User: What surface does this minibinder cover on its target, a LUD domain-containing protein from Peptoniphilus?

Target: MKNGFISEIFETGAEARDYFMNFIKPGRTVAVAGSVTLEELDIYNSLKEKGADVSMHWLDRDYQSSMMKSHMADFFVTSANAVTEDGQILMVDYYGNRISAVTFGKKKVFFFVGRNKVVTDVNSGFNRSLIIAQPQNFKRMELESLKKNMRLDFDRQEDTNIMELTLKHGPKFQDTYVFLINEDLGY

Starting binder: SKKKKIKKKEKKFLKRIDENEKKVKKADKTTFSNPSQKKYALKQFDKERPEVKKFFKELLKEAE

Backbone model:
């Protein structure tokens, strides 16, 4: 356990997902972040099959209801933008919902992090986010808004880096799990 | 027209993908811990272009 995080190393995403599911009982309230890493691992459907009460709809018509349900959930599942070799977690957020969930109010928070997101230091992590993750996430948001005939909240990809978080240590009142996976996952 | 706006948007998307790819190609050790990470990141653009083209092809069909 490094920097107050509960870390585990897995060879595959499936192994990490199966390990995570052991924390899940029927009826458990779980908020899931919008993340390509989590989509590649089929986290949402796996939680539903386990009988969890899952929320994931960040930008639909029930935005306020969906956000409040996510805030009230016991567990939060997300990926990170980067993890430093000395064990710090880096996140970028547009709406504040991910940053708030990982810093306070959850009983347990679970990070799923592919090997492609392990960086040397904090500067490298935010550089990576600016040139890789942010442009690809912005494109994804644009395509989703075009498909749903919705307006995008931001005009340029540079405008989507509203909030940055460096989580140097696991919060005192929260079990924070970091699952490091020896596969390339997400962006 | 709606079709004309969609085609213009596709062109913008593809151009921005090219610009982003150039930034990744220029990136060095200050961004990537090893060459495998850079290789994986560059590979994503090869996946991204056909996905965008497919998306706009479907969007054009839905416009008529």
């Amino acid at each position: 356990m490094k920097n107050g995080f509960i870390s585990e190393i897995f060879e595959t995403g499936a192994e990490a997902r199966d390990y995570f599911m052991n924390f899940i009982k029927p009826g458990r309230t779980v908020a899931v972040a919008g993340s390509v890493t989590l989509e590649e691992l089929d986290i949402y459907n796996s939680l539903k099959e386990k009988g969890a009460d899952v929320s994931m709809h960040w930008l639909d018509r029930d935005y306020q209801s969906s956000m409040m349900k996510s805030h009230m959930a016991d567990f939060f599942v997300t990926s990170a933008n980067a993890v430093t070799e000395d064990g710090q977690i880096l996140m970028v957020d547009y709406y504040g919902n991910r940053i708030s969930a990982v810093t306070f109010g959850k009983k347990k928070v679970f990070f799923f992090v592919g090997r492609n997101k392990v960086v040397t230091d904090v500067n490298s992590g935010f550089n990576r986010s600016l040139i890789i993750a942010q442009p690809q996430n912005f494109k994804r948001m644009e395509l989703e808004s075009l498909k749903k005939n919705m307006r995008l909240d931001f005009d340029r990809q540079e405008d989507t880096n509203i909030m940055e978080l460096t989580l140097k240590h696991g919060p005192k009142f929260q079990d924070t799990y970091v699952f490091l996976i020896n596969e390339d996952l997400g962006y | 027209s709606k079709k004309k706006k969609i085609k213009k948007k596709e062109k913008k998307f593809l151009k921005r993908i090219d610009e982003n790819e150039k930034k990744v190609k220029k990136a060095d050790k200050t961004t990537f811990s090893n060459p495998s990470q850079k290789k994986y990141a560059l590979k994503q653009f090869d996946k991204e272009r056909p996905e965008v083209k497919k998306f706009f092809k479907e969007l054009l069909k839905e416009a008529e």

Model: It covers a largely helical face, including target Ile131, Lys139, Glu142 and Leu146, and the loops around Val118 and Gly186. All structures and effects here come from comparing computed models, not from measurements.

User: Binder Ser33 hydrogen-bonds to the target's Val118 backbone, and Glu48 forms a salt bridge with target Lys139. Are Ser33→Asn and Glu48→Ile expected to increase affinity?

Model: No; a large decrease is expected. No reliable bound arrangement emerges, so contacts cannot explain it.

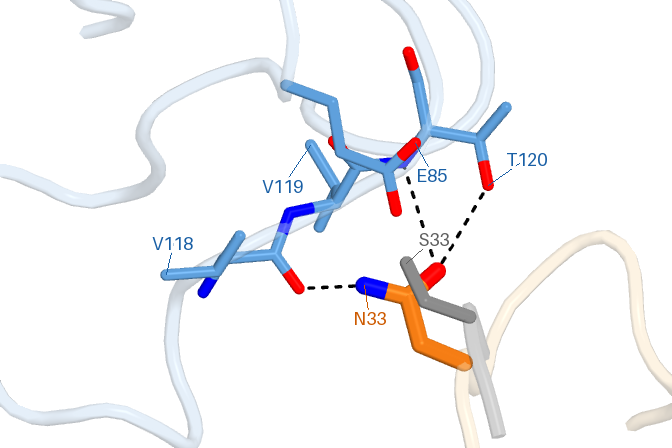
Ser33→Asn near target Val118, with the old side chain gray, the new one orange and target residues blue. The close-ups each come from a single predicted structure, whose polar contacts are dashed; the text goes by what most predictions agree on, which may be fewer bonds.

User: Binder Thr31 touches target Arg128 and Ile131. Any binding benefit from Thr31→Val with Ser33→Pro?

Model: Yes, a predicted benefit, and this becomes the parent sequence. Val31 meets target Ser124 and Arg128, Pro33 rests against Glu85, Val118 and Val119, and binder Thr30 gains backbone hydrogen bonds to target Thr120. Proline may stiffen the binder's loop in a useful shape.

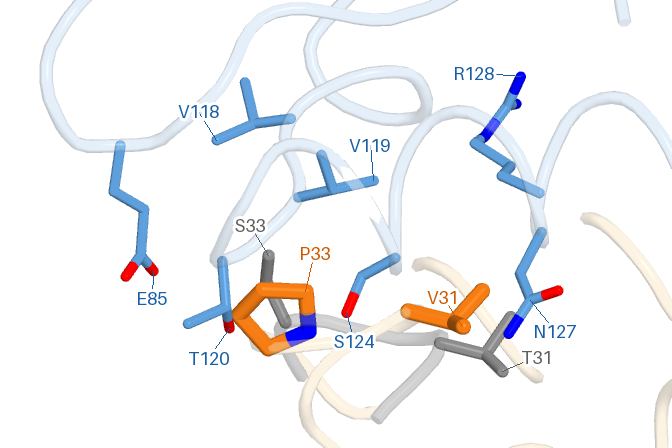
Thr31→Val and Ser33→Pro near target Val118, Ser124 and Arg128.

User: Binder Tyr40 contacts target Asn116 and Asp184 and hydrogen-bonds to the Gly186 backbone; Glu51 has no stable partner. Would Tyr40→His with Glu51→Ile outcompete the parent sequence?

Model: No, plausibly it would lose. His40 keeps those contacts and Ile51 finds none, so the cause is unclear.

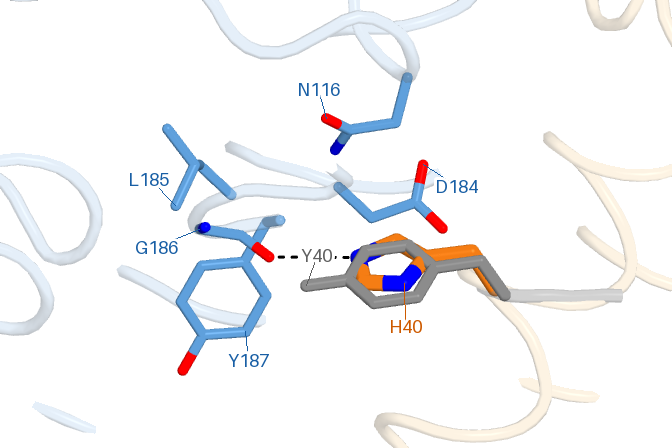
Tyr40→His near target Asn116, Asp184 and Gly186.

User: Binder Lys29 only grazes target Thr120. Does Lys29→Leu with Tyr40→Trp hurt binding?

Model: Yes, it is predicted to hurt. Leu29 remains peripheral. Trp40 adds contact with target Tyr187 but loses the Gly186 hydrogen bond, perhaps a poor trade.

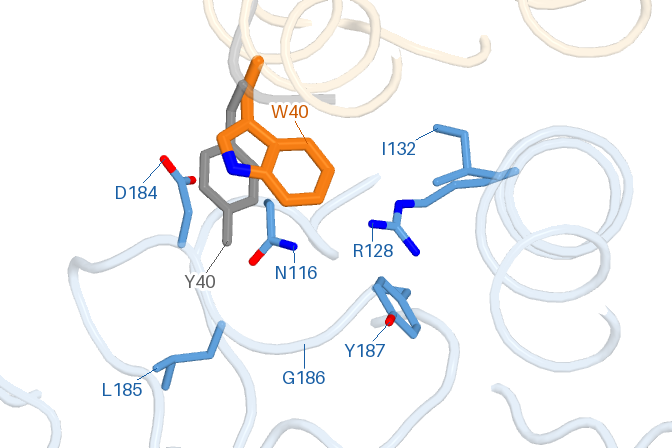
Tyr40→Trp near target Asn116, Gly186 and Tyr187.

User: Binder Phe13 lies against target Lys139, Glu142, Leu143 and Leu146, while Glu48 engages Gln136 and Lys139. Should Phe13→Met with Glu48→Ser raise affinity?

Model: Yes, an increase is expected, and both edits carry forward. Met13 touches target Glu142 and Leu143, Ser48 hydrogen-bonds to Gln136 and Lys139, and binder Lys9 gains a salt bridge with target Glu142. Less bulky side chains may let the helices settle together.

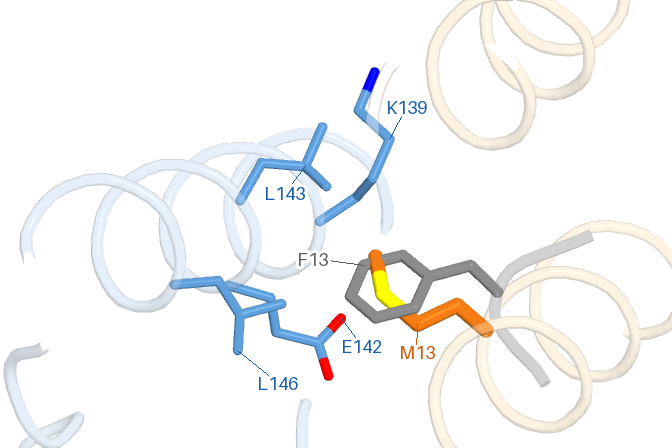
Phe13→Met near target Glu142 and Leu143.

User: Besides that salt bridge, binder Lys9 touches target Leu146; Lys38 has no lasting contact. Any benefit from Lys9→His with Lys38→Arg?

Model: Yes, a predicted benefit, giving a new parent sequence. His9 hydrogen-bonds to target Glu142 and retains Leu146, while Arg38 has no steady partner. The ring may suit this partly polar spot, though neither edit is tested alone.

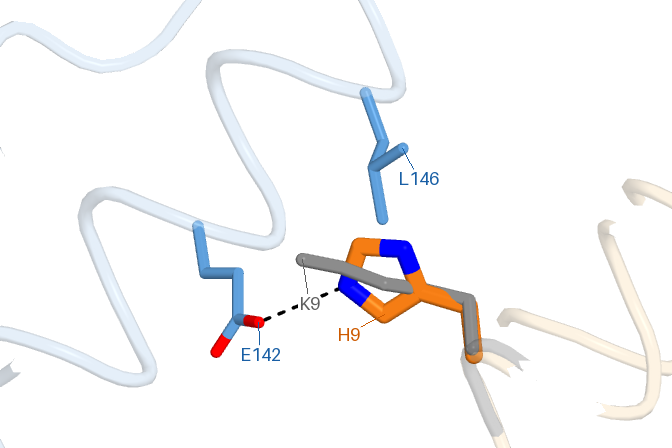
Lys9→His near target Glu142 and Leu146.

User: Binder Asn20 touches target Pro135 and hydrogen-bonds to Gln157. Glu51 now pairs with target Lys139 and touches Leu143. Would Asn20→Leu with Glu51→Gln outcompete the parent sequence?

Model: No, plausibly it would lose badly. Leu20 meets target Ile131 and Pro135 but cannot hydrogen-bond through its side chain, and neutral Gln51 loses its contacts. Either loss could matter.

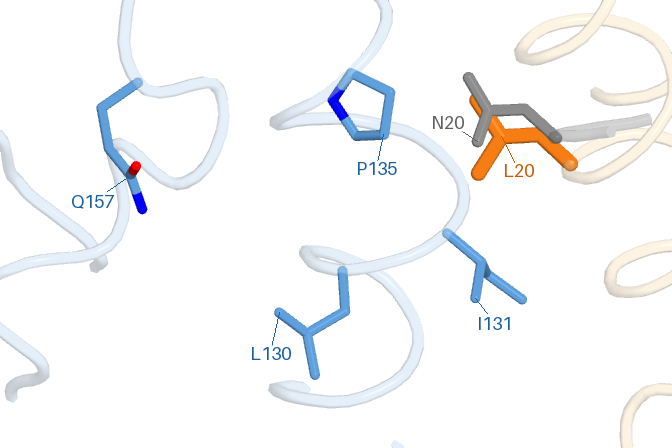
Asn20→Leu near target Ile131, Pro135 and Gln157.

User: Binder Met13 currently contacts target Lys139, Glu142 and Leu143. Does Met13→His with Asn20→His hurt binding?

Model: No, predicted binding is essentially unchanged, and the parent sequence stays. His13 touches target Phe138, Glu142 and Leu143; His20 touches Ile131 and Pro135. Several polar links disappear, including those to Gln157 and Glu142, but a new salt bridge from binder Lys5 to target Asp153 may compensate.

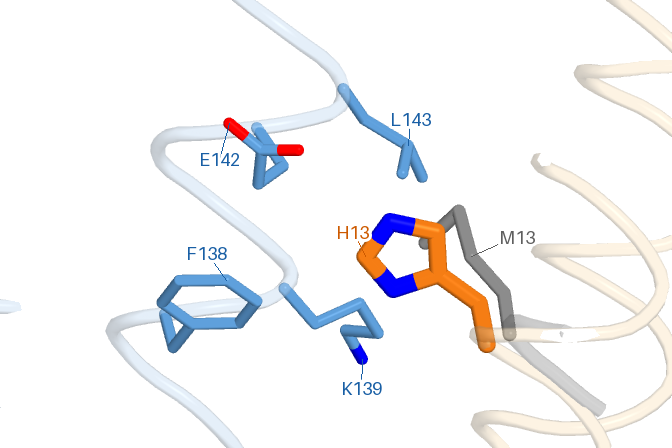
Met13→His near target Phe138, Glu142 and Leu143.

User: Binder Arg16 forms a salt bridge with target Glu142 and touches Phe138 and Gln157; Lys23 leans on target Ile131. Are Arg16→Asn and Lys23→Trp expected to increase affinity?

Model: No; a large decrease is expected. Trp23 still touches Ile131, but Asn16 holds on to nothing. Losing arginine's reach and charge is the likelier cause.

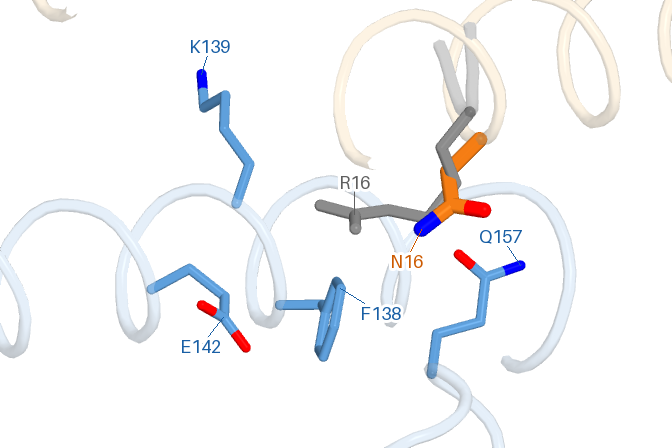
Arg16→Asn near target Phe138, Glu142 and Gln157.

User: Binder Pro33 sits against target Glu85, Val118 and Val119, and Ala41 against Ile132. Any benefit from Pro33→Phe with Ala41→Met?

Model: None. The pair is a large predicted liability. Met41 adds target Tyr187, but Phe33 keeps only Glu85, and binder Thr30 loses its hydrogen bonds to target Thr120. Extra bulk may displace the loop.

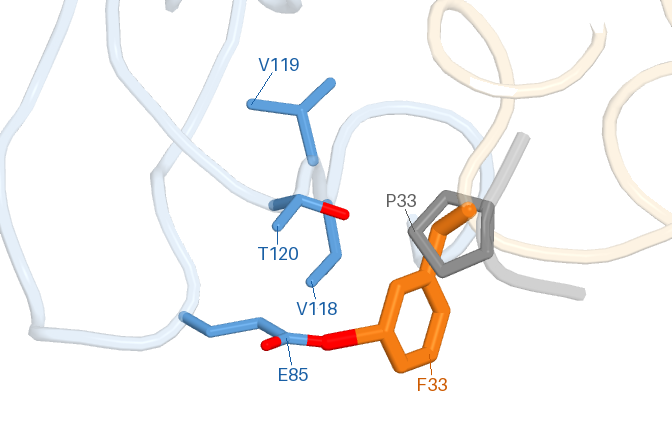
Pro33→Phe near target Glu85, Val118 and Thr120.

User: Would Lys23→Glu with Pro33→Ser, changing the binder residues beside target Ile131 and Val118, outcompete the parent sequence?

Model: No, plausibly it would lose. Glu23 hardly reaches Ile131. Ser33 hydrogen-bonds to target Glu85 and the Val118 backbone, yet binder Thr30 loosens its hold on target Thr120, again suggesting that proline shapes the loop.

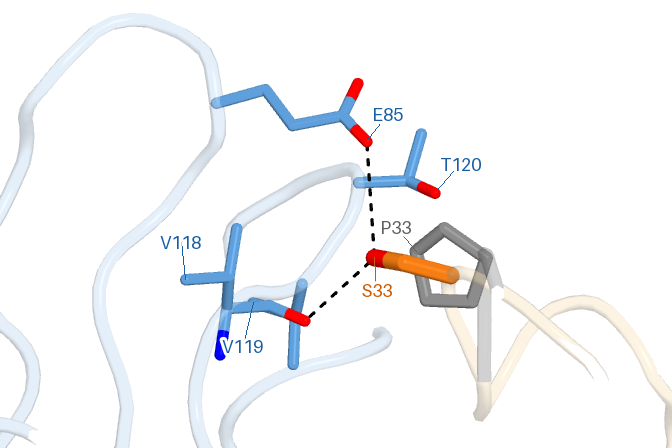
Pro33→Ser near target Glu85, Val118 and Thr120.

User: Binder Tyr40 still spans target Asn116, Asp184 and Gly186, while Gln44 skims Gln136, Gly186 and Tyr187. Does Tyr40→Asn with Gln44→Asn hurt binding?

Model: Yes, the models say it hurts. Asn44 stays marginal, and Asn40 hydrogen-bonds to Asp184 but gives up Asn116 and Gly186. It is probably too short to span them.

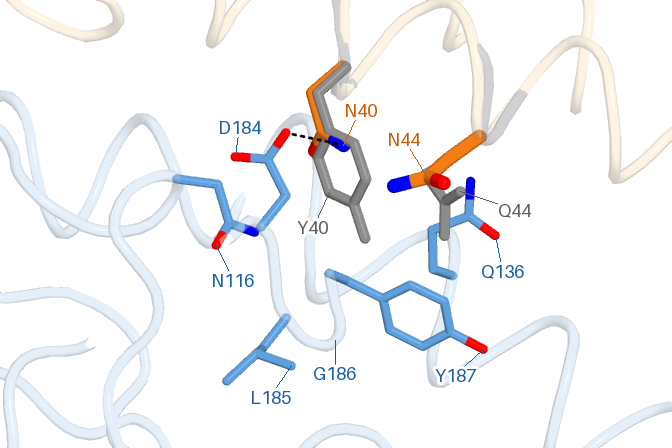
Tyr40→Asn and Gln44→Asn near target Asn116, Asp184 and Gly186.

User: Binder His9 contacts target Glu142 and Leu146, and Asn20 contacts Pro135 and Gln157. Should His9→Lys with Asn20→Gln raise affinity?

Model: No; a decrease is expected. Lys9 keeps only Leu146, while Gln20 preserves both contacts. The lost Glu142 hydrogen bond or glutamine's extra length could be responsible.

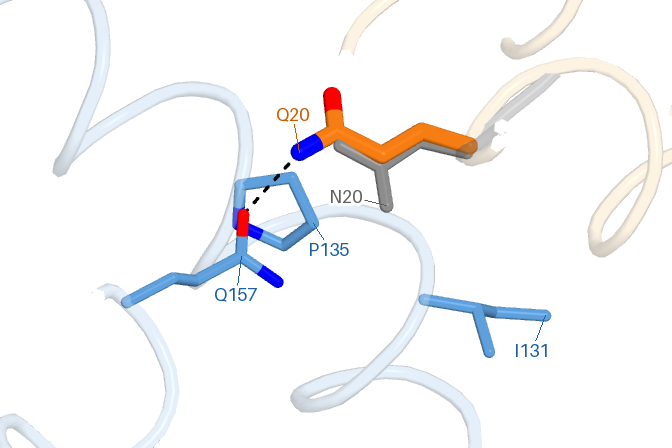
Asn20→Gln near target Pro135 and Gln157.

User: Binder Phe55 covers target Leu143, Leu146 and Lys147. Any benefit from Phe55→Ala, again with His9→Lys?

Model: No benefit and no harm are predicted, so the parent sequence stays. Lys9 again lacks the Glu142 bond, and Ala55 just brushes Leu143, though binder Val52 now contacts that leucine and may compensate. This hints that Gln20 causes the previous variant's loss.

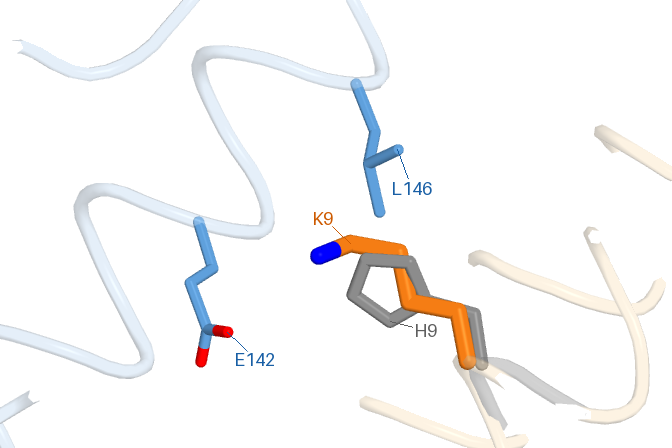
His9→Lys near target Glu142 and Leu146.

User: Would Asn20→Val with Glu51→Asp, at the binder's links to target Gln157 and Lys139, outcompete the parent sequence?

Model: No, plausibly it would lose by a wide margin. Val20 touches target Ile131 and Pro135 without the Gln157 bond. Asp51 keeps the charge but seems too short to reach Lys139. As with Leu20 and Gln51, the two losses cannot be separated.

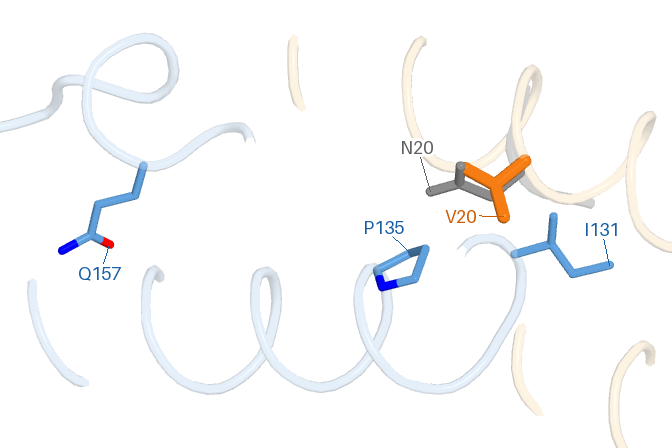
Asn20→Val near target Ile131, Pro135 and Gln157.

User: Which design is best overall, and what does this target want?

Model: The best carries Lys9→His, Phe13→Met, Thr31→Val, Ser33→Pro, Lys38→Arg and Glu48→Ser. It is predicted to bind far better than the starting binder, with a confidently modelled interface.

Final binder: SKKKKIKKHEKKMLKRIDENEKKVKKADKTVFPNPSQRKYALKQFDKSRPEVKKFFKELLKEAE

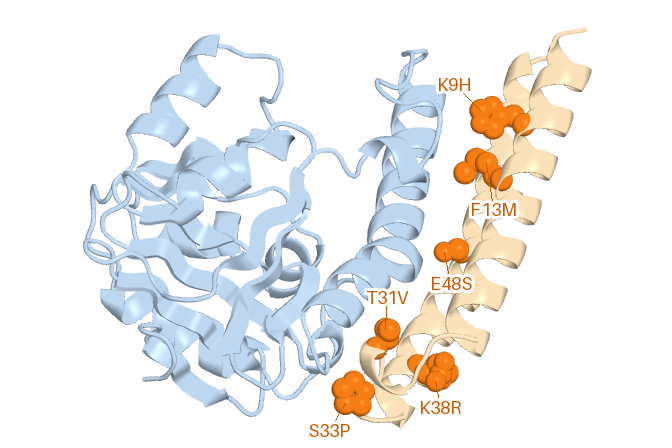
The final complex, with the target pale blue, the binder pale orange and side chains that differ from the start as orange spheres.

On the binder's first helix, the predictions favor long, positive Arg16 facing target Glu142, flexible Met13 beside Leu143, and compact, polar Asn20 near Gln157. In the binder's loop, they favor Val31 with rigid Pro33 against target Arg128 and Val118. On the second helix, they favor aromatic, hydrogen-bonding Tyr40 by target Gly186, with small Ser48 and long, acidic Glu51 at target Lys139.

Binder positions 9 and 55 appear more tolerant. The predictions argue against shortening Arg16, replacing Pro33 or Tyr40, or pairing an aliphatic residue at position 20 with the loss of Glu51. Since every variant combines edits, these preferences for single positions remain inferences.